# Nanobody design against a Eubacteriales nucleic acid-binding protein

Target, a nucleic acid-binding protein from Eubacteriales (possibly a single domain of it): MIVISDTTPILSLLKAGRLDLLQKLYESVIIPEAVYDELTINPLFKNERDKISGCPFLKVEKTENLKSVRILRDVTGLDAGESEALIIYDEKQADLLLIDEHKERSVAKRMSVEYIGTLGIFMLAYDKKILSTEEIEKCLNILLNKNIRLSRRLCNKVLCYVGSDKTI

Starting nanobody, numbered sequentially along the chain: EVQLVESGGGQVETGGSLRLSCQASGSGFSIALMAWFRQRPGKEREFVATISTANGSTTYGSSVKGRFTISRDNAKSTVYLQMNSLKPEDTAVYYCYAIGGDDFSWGQGTQVTVSS

Here is the predicted structure of the unmutated complex.
Amino acid sequence: MIVISDTTPILSLLKAGRLDLLQKLYESVIIPEAVYDELTINPLFKNERDKISGCPFLKVEKTENLKSVRILRDVTGLDAGESEALIIYDEKQADLLLIDEHKERSVAKRMSVEYIGTLGIFMLAYDKKILSTEEIEKCLNILLNKNIRLSRRLCNKVLCYVGSDKTI
Amino acid sequence: EVQLVESGGGQVETGGSLRLSCQASGSGFSIALMAWFRQRPGKEREFVATISTANGSTTYGSSVKGRFTISRDNAKSTVYLQMNSLKPEDTAVYYCYAIGGDDFSWGQGTQVTVSS
């Protein structure tokens, strides 16, 4: 399975302490050069930078189609990382794009790009017995306490699916 | 809402075969992956198989690998589970599952009963 990620799912998994899920689910994940640069150069992500720069299962890729990226940015208003992710998805004939942000998802939908978010990663990890019900509960609580925007309705559907008796 | 409708369940002898179908319909989230789960009497629901809607990449649970095959027909918005060499231990309610974005949906389930 060829999987590409934007910035936000990477940051969410790091904040939950579970970036390892990407290796366990997919062995490796492609990130665009612009996403890598954002995560490793931006001082806002100082704590995340060290964990990303040496990560063996995050493969950094450049697009061959810089003109297509520029056009996509101009038409949609997406940033470089978001636009590179969508173009690389097509270049690699990928199976899945990891994105959480609504604007990028709207563009992905119009481009017939298949995507899941951070909650989808937790569900798949549960399916593979990588995360227990208790670990799902912990991950969701950590993200909600860190003000990560998660739908309460979707979180409760996840908890019900995994056999939790808790609600948020 | 994405709705999932399973069919093809029933009763079959040990060593027999069944083919389950799950048709997705409705408007809602874009489906990235479809899966089959099953729940045996008195047991927790367990993963059976997953297929991607983009390129058809598949993954199987260890208990069914080599005996079950998940497949798709994107034109019909349908996934299938071909179950071969069925055993009494495969007796369960089989649930279709779809996920995309931050949302997911379950089917109502179809009963599979494998008699000795």
């Amino acid at each position: 399975m060829i999987v590409i990620s934007d910035t936000t799912p990477i940051l969410s998994l790091l904040k939950a302490g579970r970036l390892d899920l990407l290796q366990k689910l997919y062995e490796s994940v492609i990130i665009p050069e612009a996403v890598y640069d954002e995560l490793t150069i931006n001082p806002l992500f100082k704590n995340e930078r060290d964990k990303i720069s040496g990560c063996p299962f995050l493969k950094v890729e450049k697009t061959e189609n810089l003109k297509s990226v520029r056009i996509l940015r101009d038409v949609t208003g997406l940033d470089a990382g978001e636009s590179e992710a969508l173009i690389i998805y097509d270049e690699k004939q990928a199976d899945l794009l990891l994105i959480d942000e609504h604007k990028e998802r709207s563009v992905a939908k119009r481009m017939s790009v298949e995507y899941i978010g951070t909650l989808g990663i937790f569900m798949l990890a549960y399916d593979k017995k990588i995360l227990s019900t208790e670990e799902i509960e912990k991950c969701l609580n950590i993200l909600l306490n860190k003000n990560i925007r998660l739908s309460r309705r979707l979180c409760n559907k996840v908890l019900c699916y995994v056999g939790s008796d808790k609600t948020i | 809402e994405v709705q999932l409708v399973e069919s093809g369940g029933g009763q079959v002898e040990t060593g027999g075969s069944l083919r389950l179908s799950c048709q997705a319909s409705g408007s809602g989230f874009s489906i990235a992956l479809m899966a089959w789960f099953r729940q045996r009497p008195g047991k927790e629901r367990e993963f059976v198989a997953t297929i991607s809607t983009a390129n058809g990449s598949t993954t199987y649970g260890s208990s069914v690998k080599g005996r079950f095959t998940i497949s798709r027909d994107n034109a019909k918005s349908t996934v299938y589970l071909q179950m071969n060499s069925l055993k009494p231990e495969d007796t369960a309610v089989y649930y279709c599952y779809a996920i995309g974005g931050d949302d997911f949906s379950w089917g109502q389930g179809t009963q599979v009963t494998v008699s000795s």

All structures and binding outcomes here were computed predictions, and none was measured in an experiment.

## Step 1: T53Y

The replacement T53Y, in CDR2, was computed to be unfavorable. The threonine had only grazed target E114. The tyrosine rested against it, but the hydrogen bond from binder S30 to the same glutamate disappeared, suggesting that the ring had displaced a more useful polar contact. The starting sequence remained the working design.

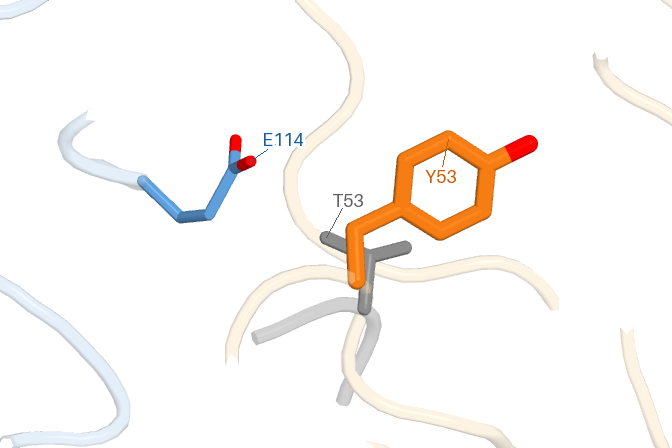
T53Y beside target E114, with the old side chain in gray, the new one in orange and target residues in blue. These views use one predicted model apiece and draw its polar contacts as dashes; the description keeps to bonds found in a majority of the models.

## Step 2: G101W

The predicted effect of G101W, in CDR3, was strongly negative, and it was dropped. The glycine had formed backbone-to-backbone hydrogen bonds with target Y115 and G117, whereas the tryptophan variant could not be placed reliably on the target. Such a close approach of main chains probably left no room for an indole ring.

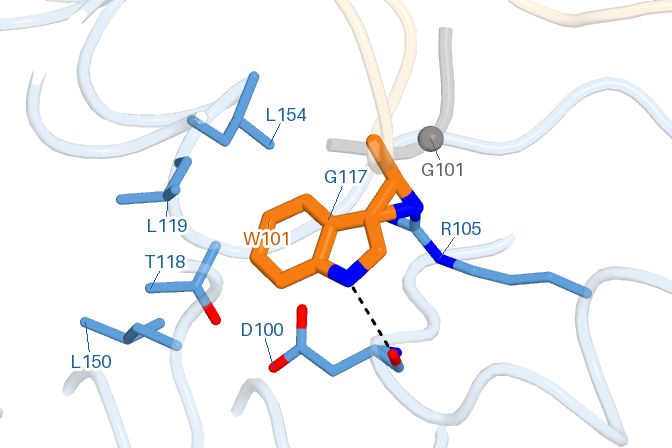
G101W with target D100, R105, G117 and L119.

## Step 3: G101H

G101H was also expected to give a much weaker binder, so the glycine stayed. Histidine is smaller and more polar than tryptophan, yet a well-defined complex again failed to emerge. Its ability to form hydrogen bonds apparently could not substitute for the glycine's backbone pairing with target Y115 and G117.

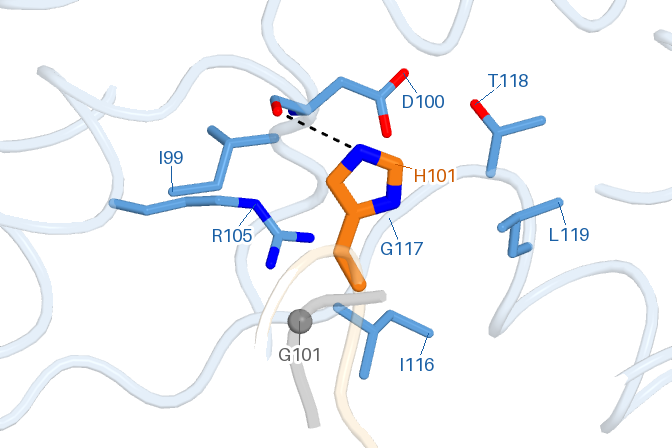
G101H with target D100, R105, I116 and G117.

## Step 4: I31T

In CDR1, I31T was computed to be highly unfavorable and was not kept. The isoleucine had made only marginal contact with target E114, but with threonine the binding mode became uncertain. The contacts did not explain so large a loss; the isoleucine may have helped to shape its own loop.

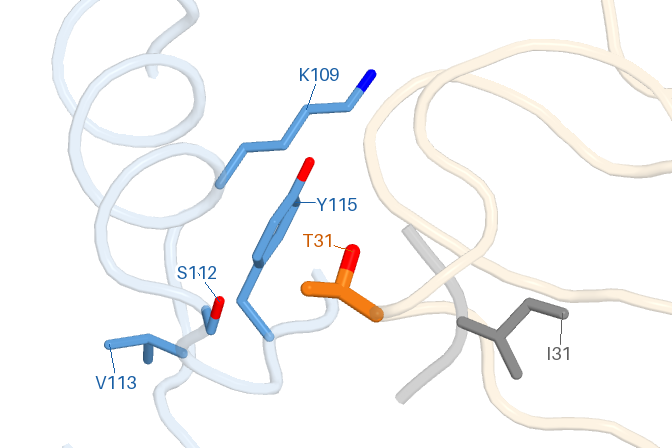
I31T with target K109, S112, V113 and Y115.

## Step 5: L33P

With L33P, the predicted effect was sharply negative, and the leucine was retained. This CDR1 residue had made a hydrophobic contact with L124 on a target helix. Proline has less reach, lacks a backbone NH and restricts the main chain, any of which could explain why the variant found no dependable position on the target.

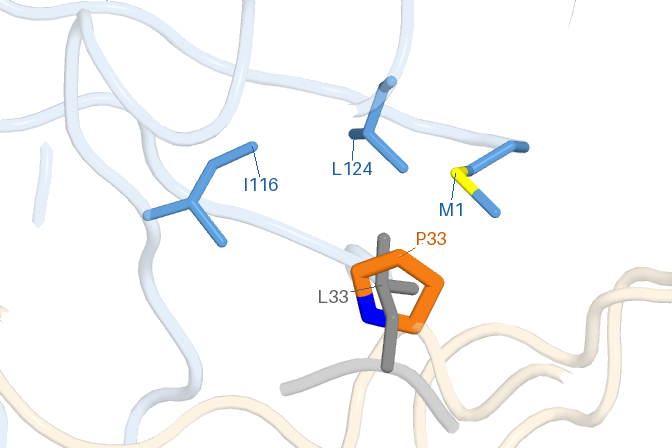
L33P laid onto the earlier design's pose, with target M1, I116 and L124.

## Step 6: I99M

A far weaker binder was expected from I99M, which was discarded. In CDR3, the isoleucine had sat against the target helix at G120 and M123. The methionine variant gave no trustworthy complex despite its similar hydrophobicity, hinting that this surface needed the compact, branched shape of isoleucine.

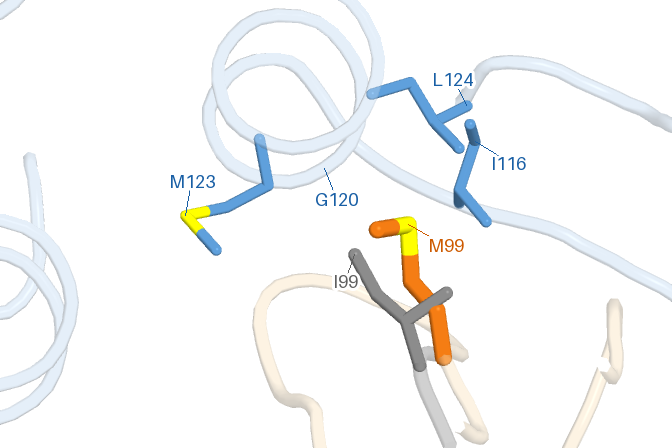
I99M with target I116, G120, M123 and L124.

## Step 7: G101L

G101L was computed to be very unfavorable and was set aside. The backbone pairing with target Y115 and G117 again gave way to an uncertain arrangement. Since aromatic, polar and aliphatic side chains had all fared alike, the position probably depended on glycine's small size or unusual backbone freedom.

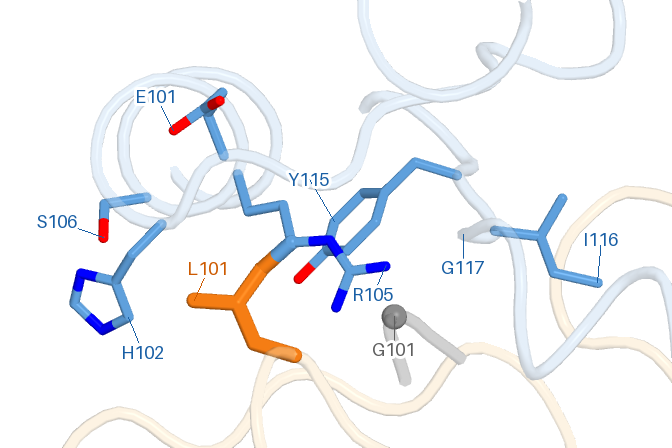
G101L with target R105, Y115, I116 and G117.

## Step 8: I31E

For I31E, the prediction was a large negative effect, leaving the working design unchanged. Where isoleucine had brushed target E114, glutamate yielded no reliable placement. Charge repulsion may have contributed, but neutral threonine had been similarly damaging, so loss of the hydrophobic side chain was the likelier common cause.

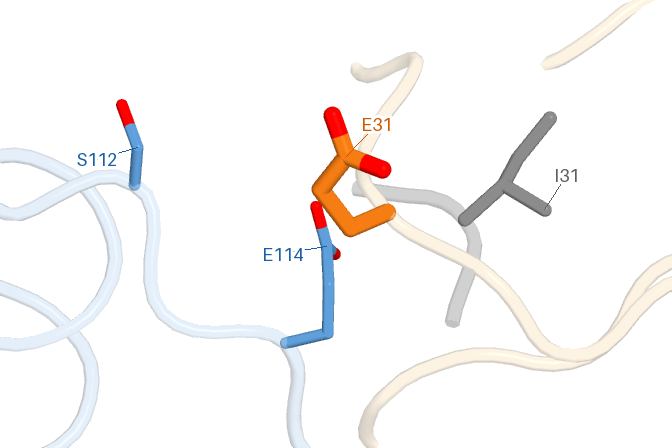
I31E laid onto the earlier design's pose, with target S112 and E114.

## Step 9: D102F

The CDR3 replacement D102F was expected to make a much weaker binder and was rejected. The aspartate had formed a salt bridge with target R105 and leaned on target L154, though it also lay near the like charge of target D100. With phenylalanine, the complex was poorly defined. Losing the salt bridge or adding bulk presumably outweighed any relief from repulsion.

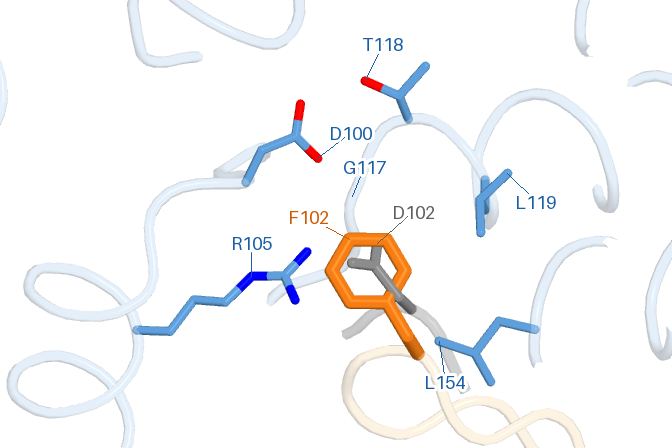
D102F laid onto the earlier design's pose, with target D100, R105 and L154.

## Step 10: D103S

D103S, one position further along CDR3, was computed to be favorable and entered the working design. The aspartate had formed salt bridges with target R153 and K157 and rested on target L154, while the serine merely skimmed target M123. Binder F104 also lost its backbone hydrogen bond and packing with target K157, but binder Y97 gained a hydrogen bond to target D127.

Exposed salt bridges often contribute little because they compete with water. Giving these up may have let the loop settle into a better position, although the contacts alone did not establish that.

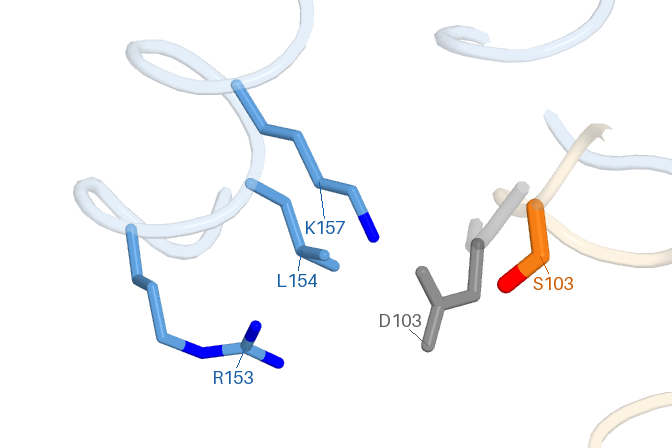
D103S with target R153, L154 and K157.

## Step 11: S57Y

Against the working design, now carrying D103S, the predicted effect of S57Y was strongly negative. The CDR2 serine had touched target M1 and hydrogen-bonded to target D95; tyrosine kept only the M1 contact. Binder L33 also parted from target M1, and binder I99 from target L124, as though the ring had wedged the surfaces apart. The serine was kept.

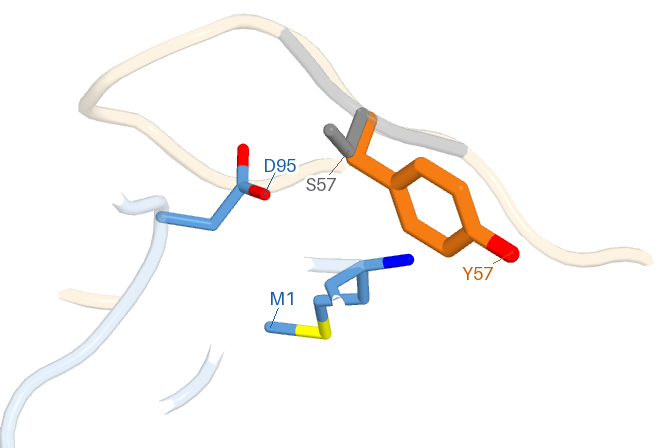
S57Y with target M1 and D95.

## Step 12: I31W

I31W was computed to be unfavorable and was not adopted. Like isoleucine, the tryptophan hardly reached target E114, so its bulk added no useful contact. The loss was milder than with threonine or glutamate, consistent with a preference for hydrophobic character that isoleucine met best.

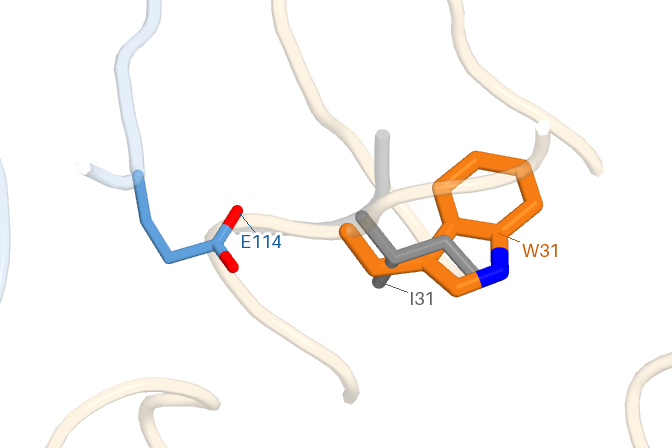
I31W beside target E114.

## Step 13: A54V

The variant with A54V was expected to be a far weaker binder, and the alanine stayed. Its methyl group, in CDR2, had lain against target D95. Valine left the nanobody without a convincing placement, which suggested that even a modest branch crowded this site.

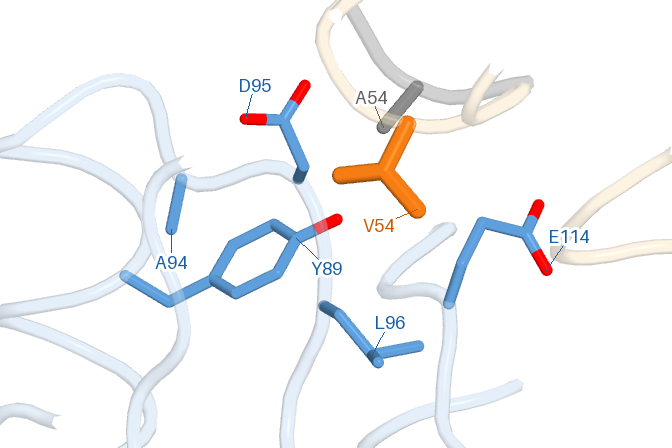
A54V laid onto the earlier design's pose, with target A94, D95, L96 and E114.

## Step 14: S52D

A large negative effect was predicted for S52D, so it was not carried forward. The CDR2 serine had nestled against target D95 and hydrogen-bonded to it, whereas the aspartate variant had no dependable binding mode. Exchanging a hydroxyl donor for a carboxylate probably turned that attraction into repulsion.

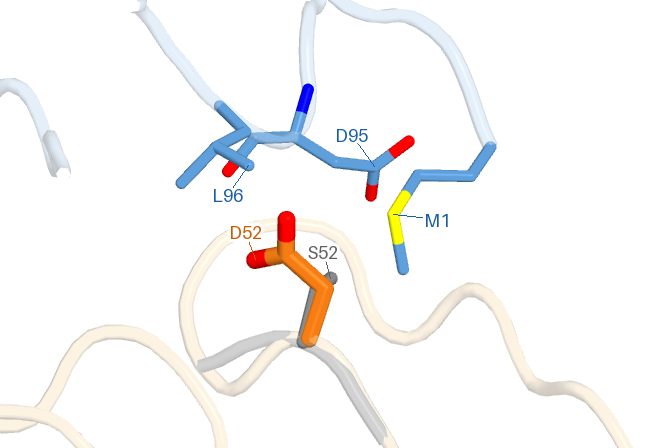
S52D laid onto the earlier design's pose, with target M1, D95 and L96.

## Step 15: A32Y

A32Y, in CDR1, was computed to be severely unfavorable and was dropped. The alanine had fitted against target E114, and no reliable complex was obtained with tyrosine. The space there was probably too shallow for an aromatic ring.

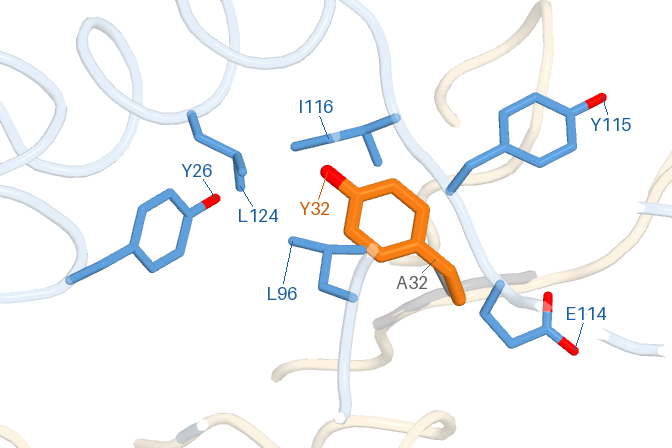
A32Y laid onto the earlier design's pose, with target L96, E114, Y115 and I116.

## Step 16: N55R

N55R was expected to give a stronger binder and joined D103S in the working design. The CDR2 asparagine had touched target Q93 and hydrogen-bonded to the backbone of target Q93 and A94. Arginine gave up the A94 bond, but hydrogen-bonded to Q93 and lay along both Q93 and D95. Its length and positive charge plausibly suited this acidic target loop, though no salt bridge was seen.

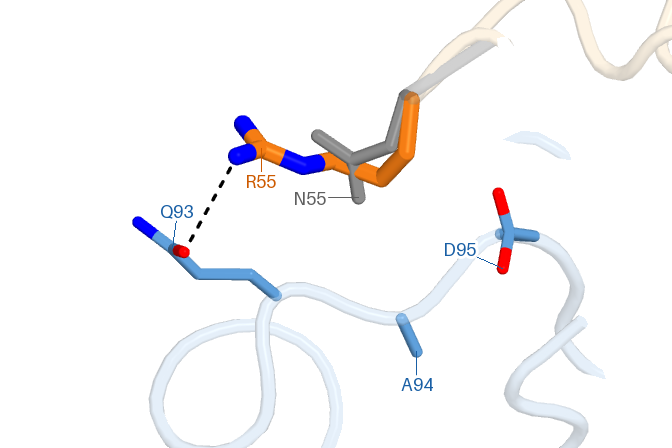
N55R with target Q93, A94 and D95.

## Step 17: T53S

The predicted effect of T53S was essentially neutral, and the working design kept its threonine. Both residues only grazed target E114, so the methyl group seemed to matter little. Together with T53Y, this suggested that the position tolerated small side chains better than a large ring.

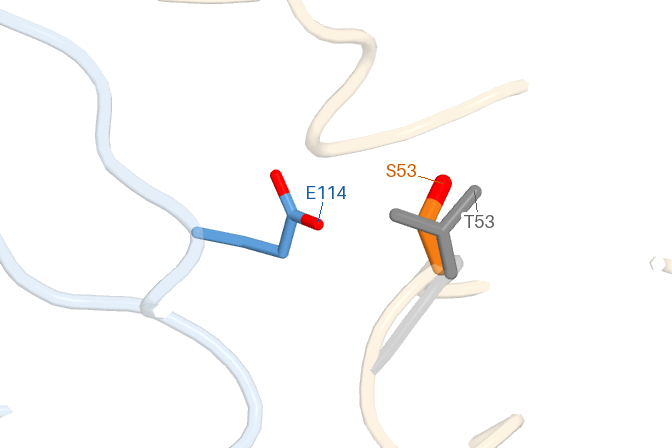
T53S beside target E114.

## Step 18: S30R

S30R was computed to be about neutral and was not taken up. In CDR1, the serine had hydrogen-bonded to target E114; arginine formed a salt bridge with it and lay against target S112 and E114. The cost of desolvating and ordering a long, charged side chain may have cancelled the added contact.

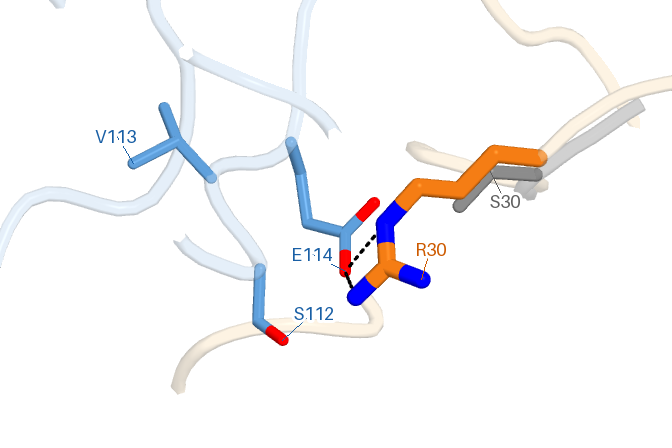
S30R with target S112, V113 and E114.

## The best design

The best design carried N55R/D103S and was expected to be a much stronger binder than the starting nanobody, with a confidently predicted interface.

Final sequence: EVQLVESGGGQVETGGSLRLSCQASGSGFSIALMAWFRQRPGKEREFVATISTARGSTTYGSSVKGRFTISRDNAKSTVYLQMNSLKPEDTAVYYCYAIGGDSFSWGQGTQVTVSS

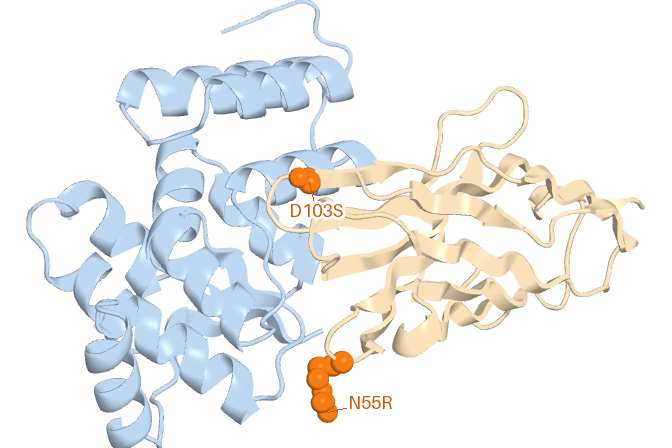
The whole final complex, with the target in pale blue, the binder in pale orange and the N55R/D103S side chains as orange spheres.

## What this target wants from a binder

In CDR3, the predictions favored glycine at 101 for backbone pairing with target Y115 and G117, aspartate at 102 opposite target R105, and branched isoleucine at 99 against target G120 and L124. Serine was preferred to aspartate at 103, despite the lost salt bridges.

Around target D95, they favored small hydroxyl donors at binder positions 52 and 57, alanine at 54, and an arginine at 55 that also reached target Q93. Near target E114, either serine or arginine served at binder position 30, alanine suited 32, and threonine or serine suited 53. Binder L33 supplied hydrophobic contact with target M1 and L124, and isoleucine was the best residue tried at 31, although it made little contact.

Other binder residues supported the modelled interface but were never varied. F37 and Y97 met target D127, F104 and W106 lay against target Y161, F47 touched target K128, and E44 and R45 engaged target K129.

The predictions argued against added bulk at binder positions 32, 53, 54, 57 and 101, a negative charge at 52, polar residues at 31, proline at 33, methionine at 99 and phenylalanine at 102. Overall, they favored small, closely fitting residues where the chains met tightly, and charged residues only at selected sites, since a salt bridge did not by itself improve predicted binding.